Client: What surface does this minibinder cover?

Consultant: On the target, a DUF1273 domain-containing protein from Rikenellaceae, it covers a helix bearing acidic and nonpolar side chains, a short strand, and the largely hydrophobic end of the C-terminal tail. Structures and outcomes alike are computed, not measured: each change in binding reflects how a prediction rates that variant's interface.

Client: The target sequence is: MWVVNVEKNITVAFTGHRNYNRSADAELRELLEALYADGYRRFLCGMAWGFDLAAAEAVVELRAEHSDVQLIAVEPFADFRKLFRGEDAERYERVKAAADKVVVVGERGDRMDYILRNDYLVANASAIVAWWNGTKHGGTAYTVKQARKAKILCYNLCDRELPLF

The starting binder is: GVRLADGLREDVELAAYLVDRSESLYAYRLRRIEKQTSPMTAAQRAQVYAALLEYGSGLVATPEGREQFEAHFRRKIAEYEAEARREQ

This is the structural model for those sequences.
């Protein structure tokens, strides 16, 4: 097996803050429809709470109207579920059950597994959909930075500031 | 003068890249710019769109794409300028 570029060319990955406030849900759906119209079919989700789960839920809704859409859960380690509590755990379970495929990239134990998961997203996607507030630190910033280095377009849904007059 | 926010600058960079590559994503990006500027007055939107045109037109890869890009932004500027005059 040696060719993965065809799969990458139809693949979108998500990255975003864990404190996502659902303010961009409608715009996310609109962007997903535009991406689908442009030929994207595979959607990779890192499965963290916040934006990741909201994005995965939006993909499930998109798939209901476009049956060739795939949701792929990409987890840093096998026991990732154990970090979730309350409502986040319930959403995680529903999203994971709905996923067409689950990939576990790391063997757990430290923060390297999160870096490997984020690297997997960038390596296997040709577009990134983000909810990033512009901070220079954290996993979302890391993933956006890696995508930019790889010349992958980033579609940031987070509103930041308006021009000053 | 008008200072473009990072978000608007990124949006117009994407629009410039997409105008000759993807109709659906280009159209989406133009709608996003419209939404982001909708809280502004018509006079402010005309100024912002003029700045976006100036910054973005040089980023378009093909002459055909540049013509399409510039036509859109010039049309919006004229519309907002007309609206601003009615608001006086």

What does Q47E, in the binder's third helix, do?

Consultant: Predicted binding is about the same. Glutamine and glutamate are similar in shape, and both rest against the target's F165. The start remains the working design.

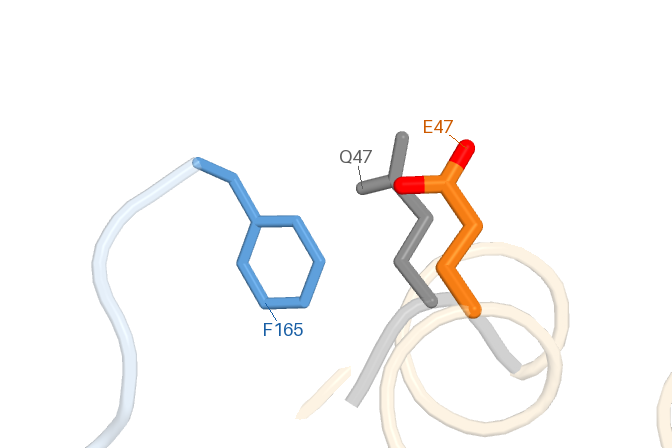
Q47E beside target F165, with the old side chain gray, the new one orange and target residues blue. Only one of the repeated predictions is pictured each time, with dashes for its possible hydrogen bonds; only those that persist from model to model count as bonds in the text.

Client: And E10D, in the first helix?

Consultant: The complex is predicted to be about as stable. The shorter aspartate loses the salt bridges to target R148 and R160, which suggests they contribute little.

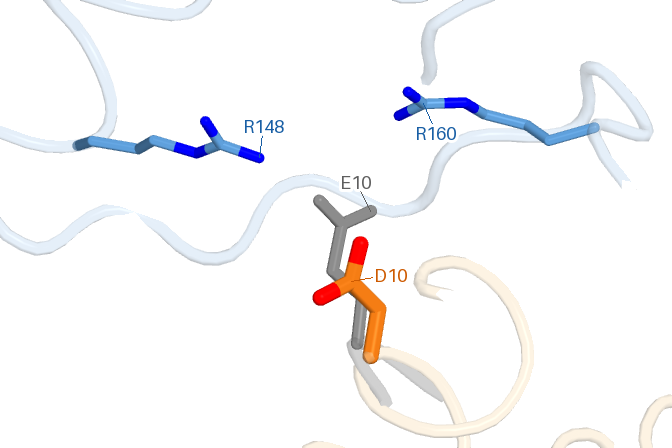
E10D with target R148 and R160.

Client: What about Y28R, in the second helix?

Consultant: It is predicted to destabilize the complex greatly. Tyrosine hydrogen-bonds to target E27 and lies against E30, L31 and A34. The variant cannot be placed reliably, but a flexible, charged chain is probably a poor substitute for a ring on this partly nonpolar patch.

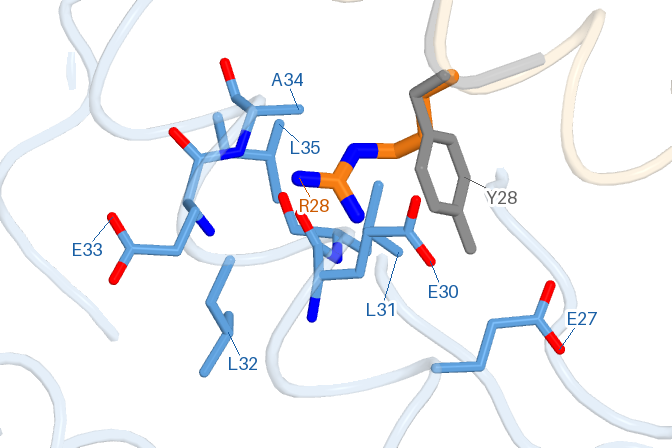
Y28R laid onto the working design's pose, with target residues including E27, E30, L31 and A34.

Client: A turn along that helix, how does R31Y fare?

Consultant: This variant is predicted to bind far worse. Arginine forms a salt bridge with target E30, which tyrosine cannot do. The new arrangement is uncertain, so this result alone cannot separate the lost charge from the added ring.

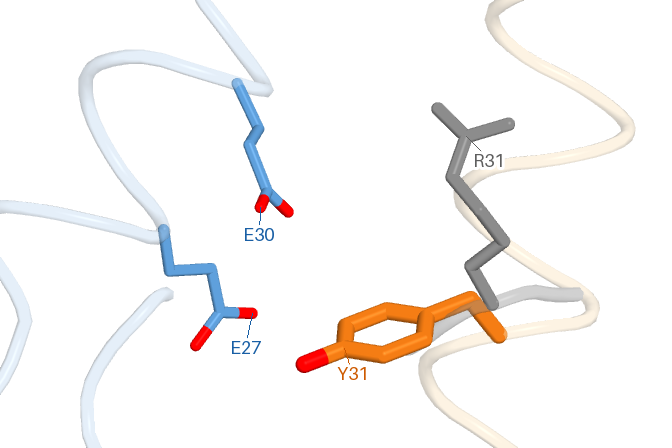
R31Y with target E27 and E30.

Client: What happens with Q44W, in the third helix?

Consultant: It is predicted to destabilize the complex. Glutamine sits against target F165. Tryptophan may be too bulky there, though no dependable structure supports that inference.

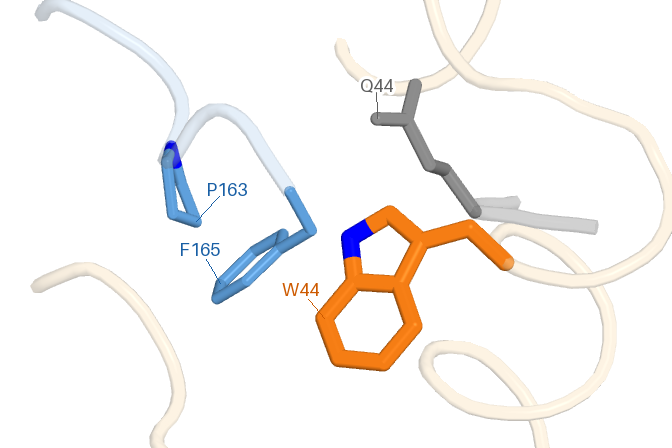
Q44W with target P163 and F165.

Client: Back in the second helix, what about R31G?

Consultant: Predicted binding hardly moves, although glycine gives up the salt bridge to target E30 and makes no lasting contact. The trouble with tyrosine therefore seems to be its ring rather than the missing charge.

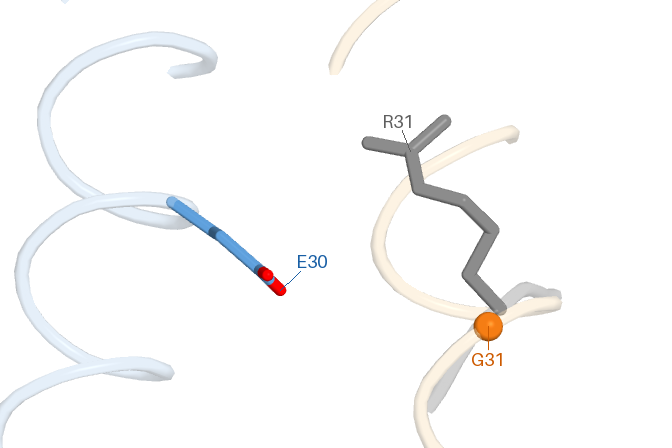
R31G with target E30.

Client: And L18I, in the first helix?

Consultant: The variant is predicted to bind worse. Leucine only grazes target L153 and Y155, and the isoleucine variant's placement is unclear, so the contacts do not explain the loss.

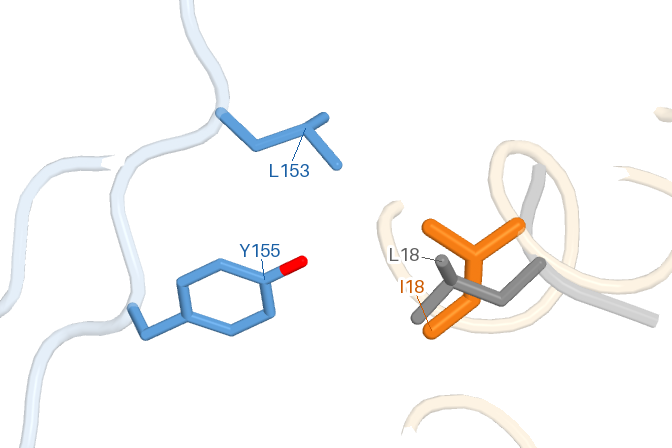
L18I with target L153 and Y155.

Client: What does Y28T do?

Consultant: It is predicted to destabilize the complex, though less than arginine. Its geometry is also in doubt, but threonine is probably too small to cover target E30, L31 and A34 as the ring does.

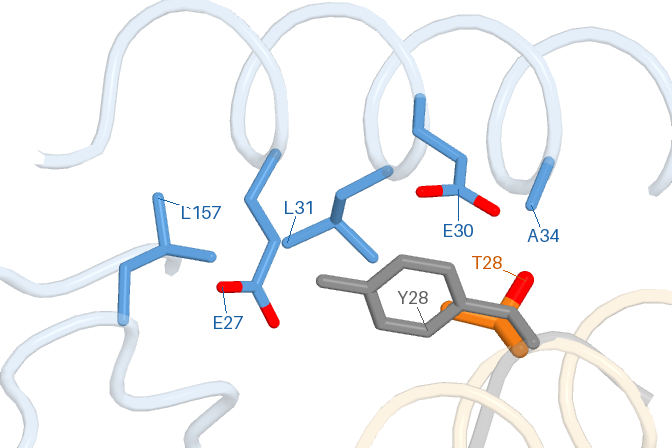
Y28T laid onto the working design's pose, with target E27, E30, L31, A34 and L157.

Client: How about M40L, in the loop after the second helix?

Consultant: This change is predicted to stabilize the complex and enters the working design. Methionine touches L162, P163 and F165 in the target's tail, while leucine keeps P163 and F165. Since it adds no contact, the gain may come from a less flexible hydrophobic side chain fitting those rings more neatly.

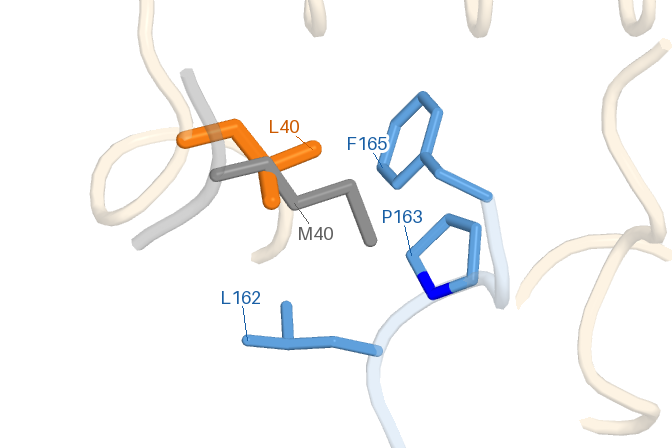
M40L with target L162, P163 and F165.

Client: On that background, what does D6E do in the first helix?

Consultant: Predicted stability is essentially unchanged. Neither acid stays in contact with the target. Binder E10 gains a salt bridge to target R148, without evident benefit.

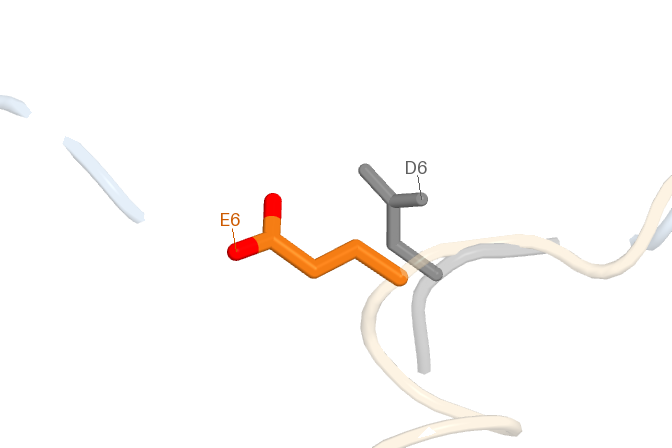
D6E, with no target residue close enough to draw.

Client: And S24D, early in the second helix?

Consultant: It is predicted to bind far worse. Serine nestles against target A34 and hydrogen-bonds to its backbone. The variant has no trustworthy placement, but aspartate lacks the hydroxyl donor and could be repelled by the target's nearby D38.

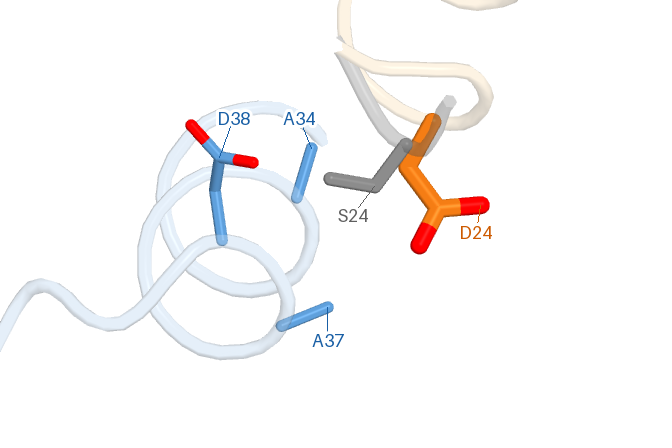
S24D with target A34, A37 and D38.

Client: What about Y17W/Q47V, in the first and third helices?

Consultant: Together they are predicted to destabilize the complex. Position 17 still meets target L153, and 47 still meets F165, while binder K35 switches its salt bridge from target E30 to E27. These contacts offer no clear cause, and neither change can be blamed alone.

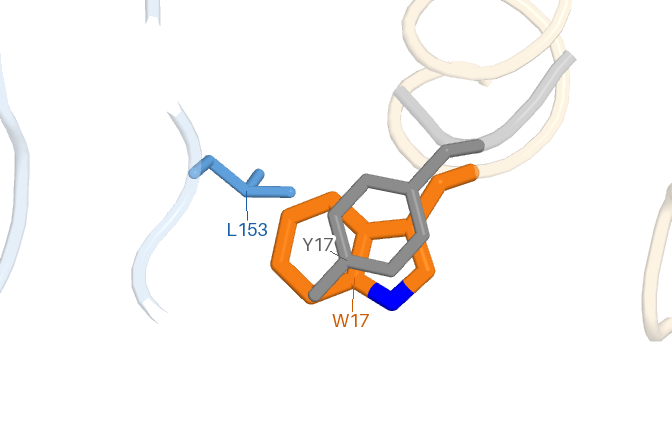
Y17W with target L153.

Client: How does Q47R fare?

Consultant: It is predicted to bind about as well as the working design. Arginine leans on target F165 just as glutamine and glutamate do, so charge seems unimportant here.

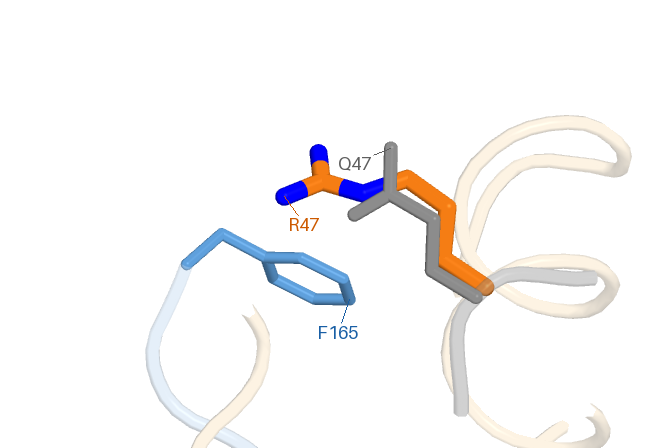
Q47R with target F165.

Client: And Y28W?

Consultant: This variant is predicted to bind better and becomes the working design, retaining M40L. Tryptophan gives up tyrosine's hydrogen bond to the target's E27 backbone and its contact with A34, keeps E30 and L31, and reaches L157. A broad aromatic face apparently suits the space between these leucines, consistent with the losses for arginine and threonine.

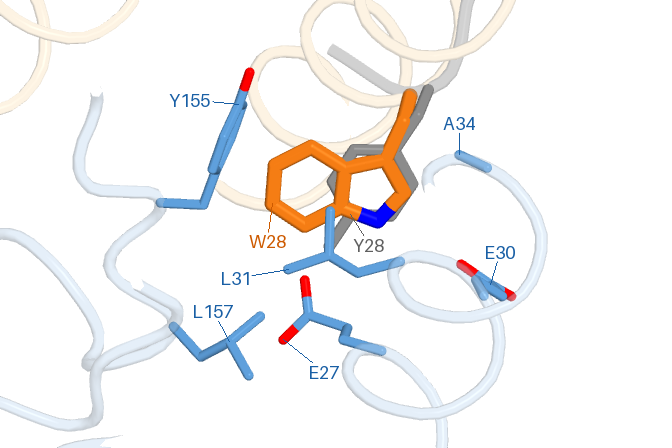
Y28W with target E27, E30, L31, A34, Y155 and L157.

Client: What does R3E do in the binder's opening loop?

Consultant: Predicted binding stays level. Arginine only brushes target P163 and L164, whereas the variant makes a backbone-to-backbone hydrogen bond with L164. Binder R32 also comes near the like-charged target R160, possibly offsetting that bond. The change is not kept.

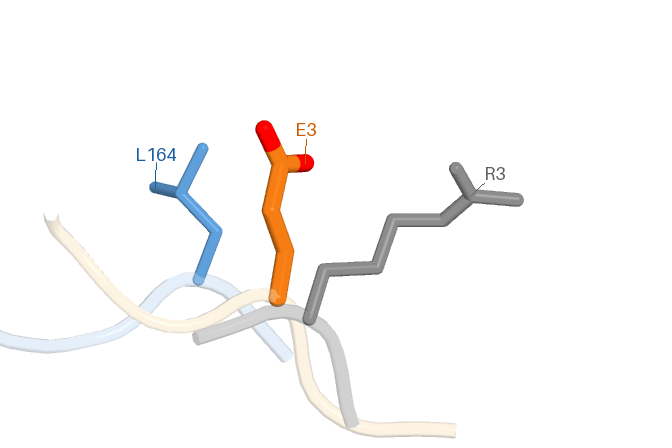
R3E with target L164.

Client: And D11L, in the first helix?

Consultant: It leaves predicted stability much the same. Neither side chain engages the target steadily. Binder R32 loses its hydrogen bond to the target's N156 backbone, at no apparent cost.

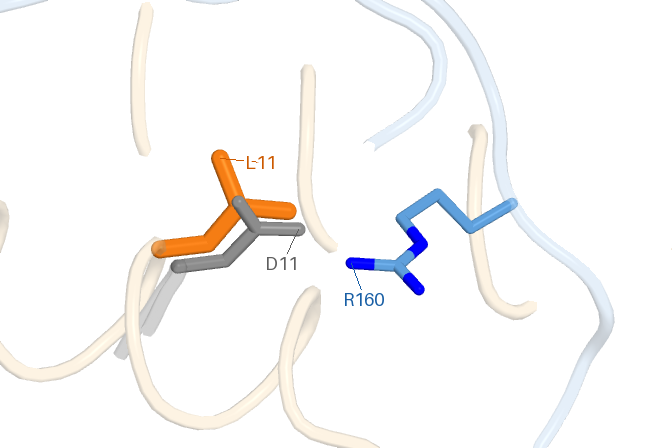
D11L with target R160.

Client: How about L18F/T37Y, in the first and second helices?

Consultant: That variant is predicted to bind worse. Phenylalanine presses against target L153 and Y155, which leucine only skims, and tyrosine reaches L162 and P163, where threonine has no regular contact. Binder W28 also picks up target A34. However, binder L14 loses L153 and Y155, so the new ring may displace a useful neighbor, although the changes are not separated.

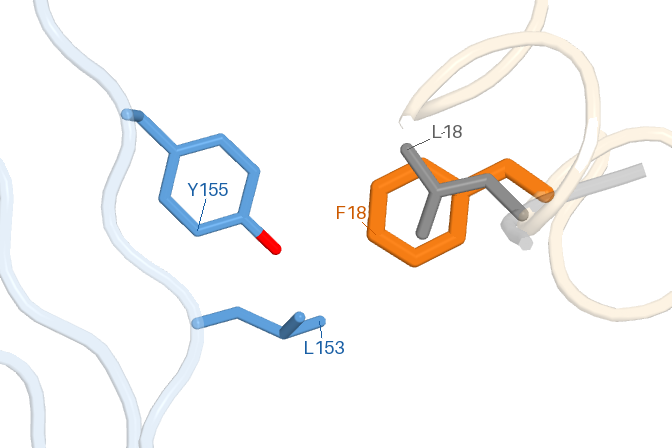
L18F with target L153 and Y155.

Client: What about R29V/K35R, both in the second helix?

Consultant: The pair is predicted to stabilize the complex greatly and joins the working design. Lysine 35 lies against target E27 and forms a salt bridge with E30; arginine keeps these and bridges to E27 too, as its broad charged group allows. At 29, arginine lightly touches target Y155 and N156, and valine just Y155. Binder L18 and W28 now settle onto Y155, perhaps because valine leaves room, while binder R32 loses a hydrogen bond to the target's L157 backbone. Neither change can take sole credit.

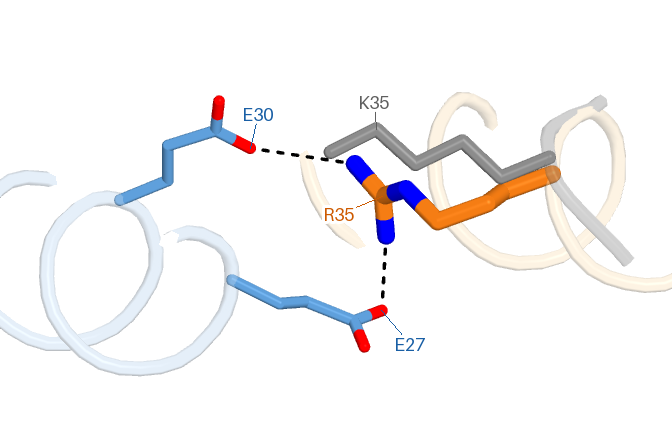
K35R with target E27 and E30.

Client: Which design ranks highest overall?

Consultant: The one carrying Y28W/R29V/K35R/M40L, which is predicted to bind far better than the start, with a confidently modelled interface. Its sequence is: GVRLADGLREDVELAAYLVDRSESLYAWVLRRIERQTSPLTAAQRAQVYAALLEYGSGLVATPEGREQFEAHFRRKIAEYEAEARREQ

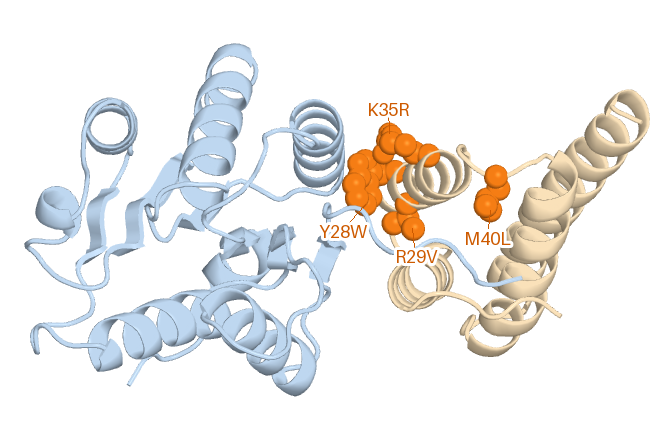
The final complex, with the target pale blue, the binder pale orange and side chains that differ from the start as orange spheres.

Client: So what does this target want from a binder?

Consultant: The predictions favor a large aromatic at binder position 28, against target L31, Y155 and L157, and leucine at 40, beside the tail's F165. They favor arginine at 35, facing the acidic E27 and E30, together with valine at 29. They also support keeping a small hydrogen-bonding serine at 24, leucine at 18 and glutamine at 44. The salt bridges from binder positions 10 and 31 appear dispensable, and 47 accepts either charge.

They argue against aspartate at 24, arginine or threonine at 28, isoleucine at 18, and bulky rings at 31 or 44. The paired changes Y17W/Q47V and L18F/T37Y are also disfavored, so added aromatic bulk seems to help only where the target has a place for it.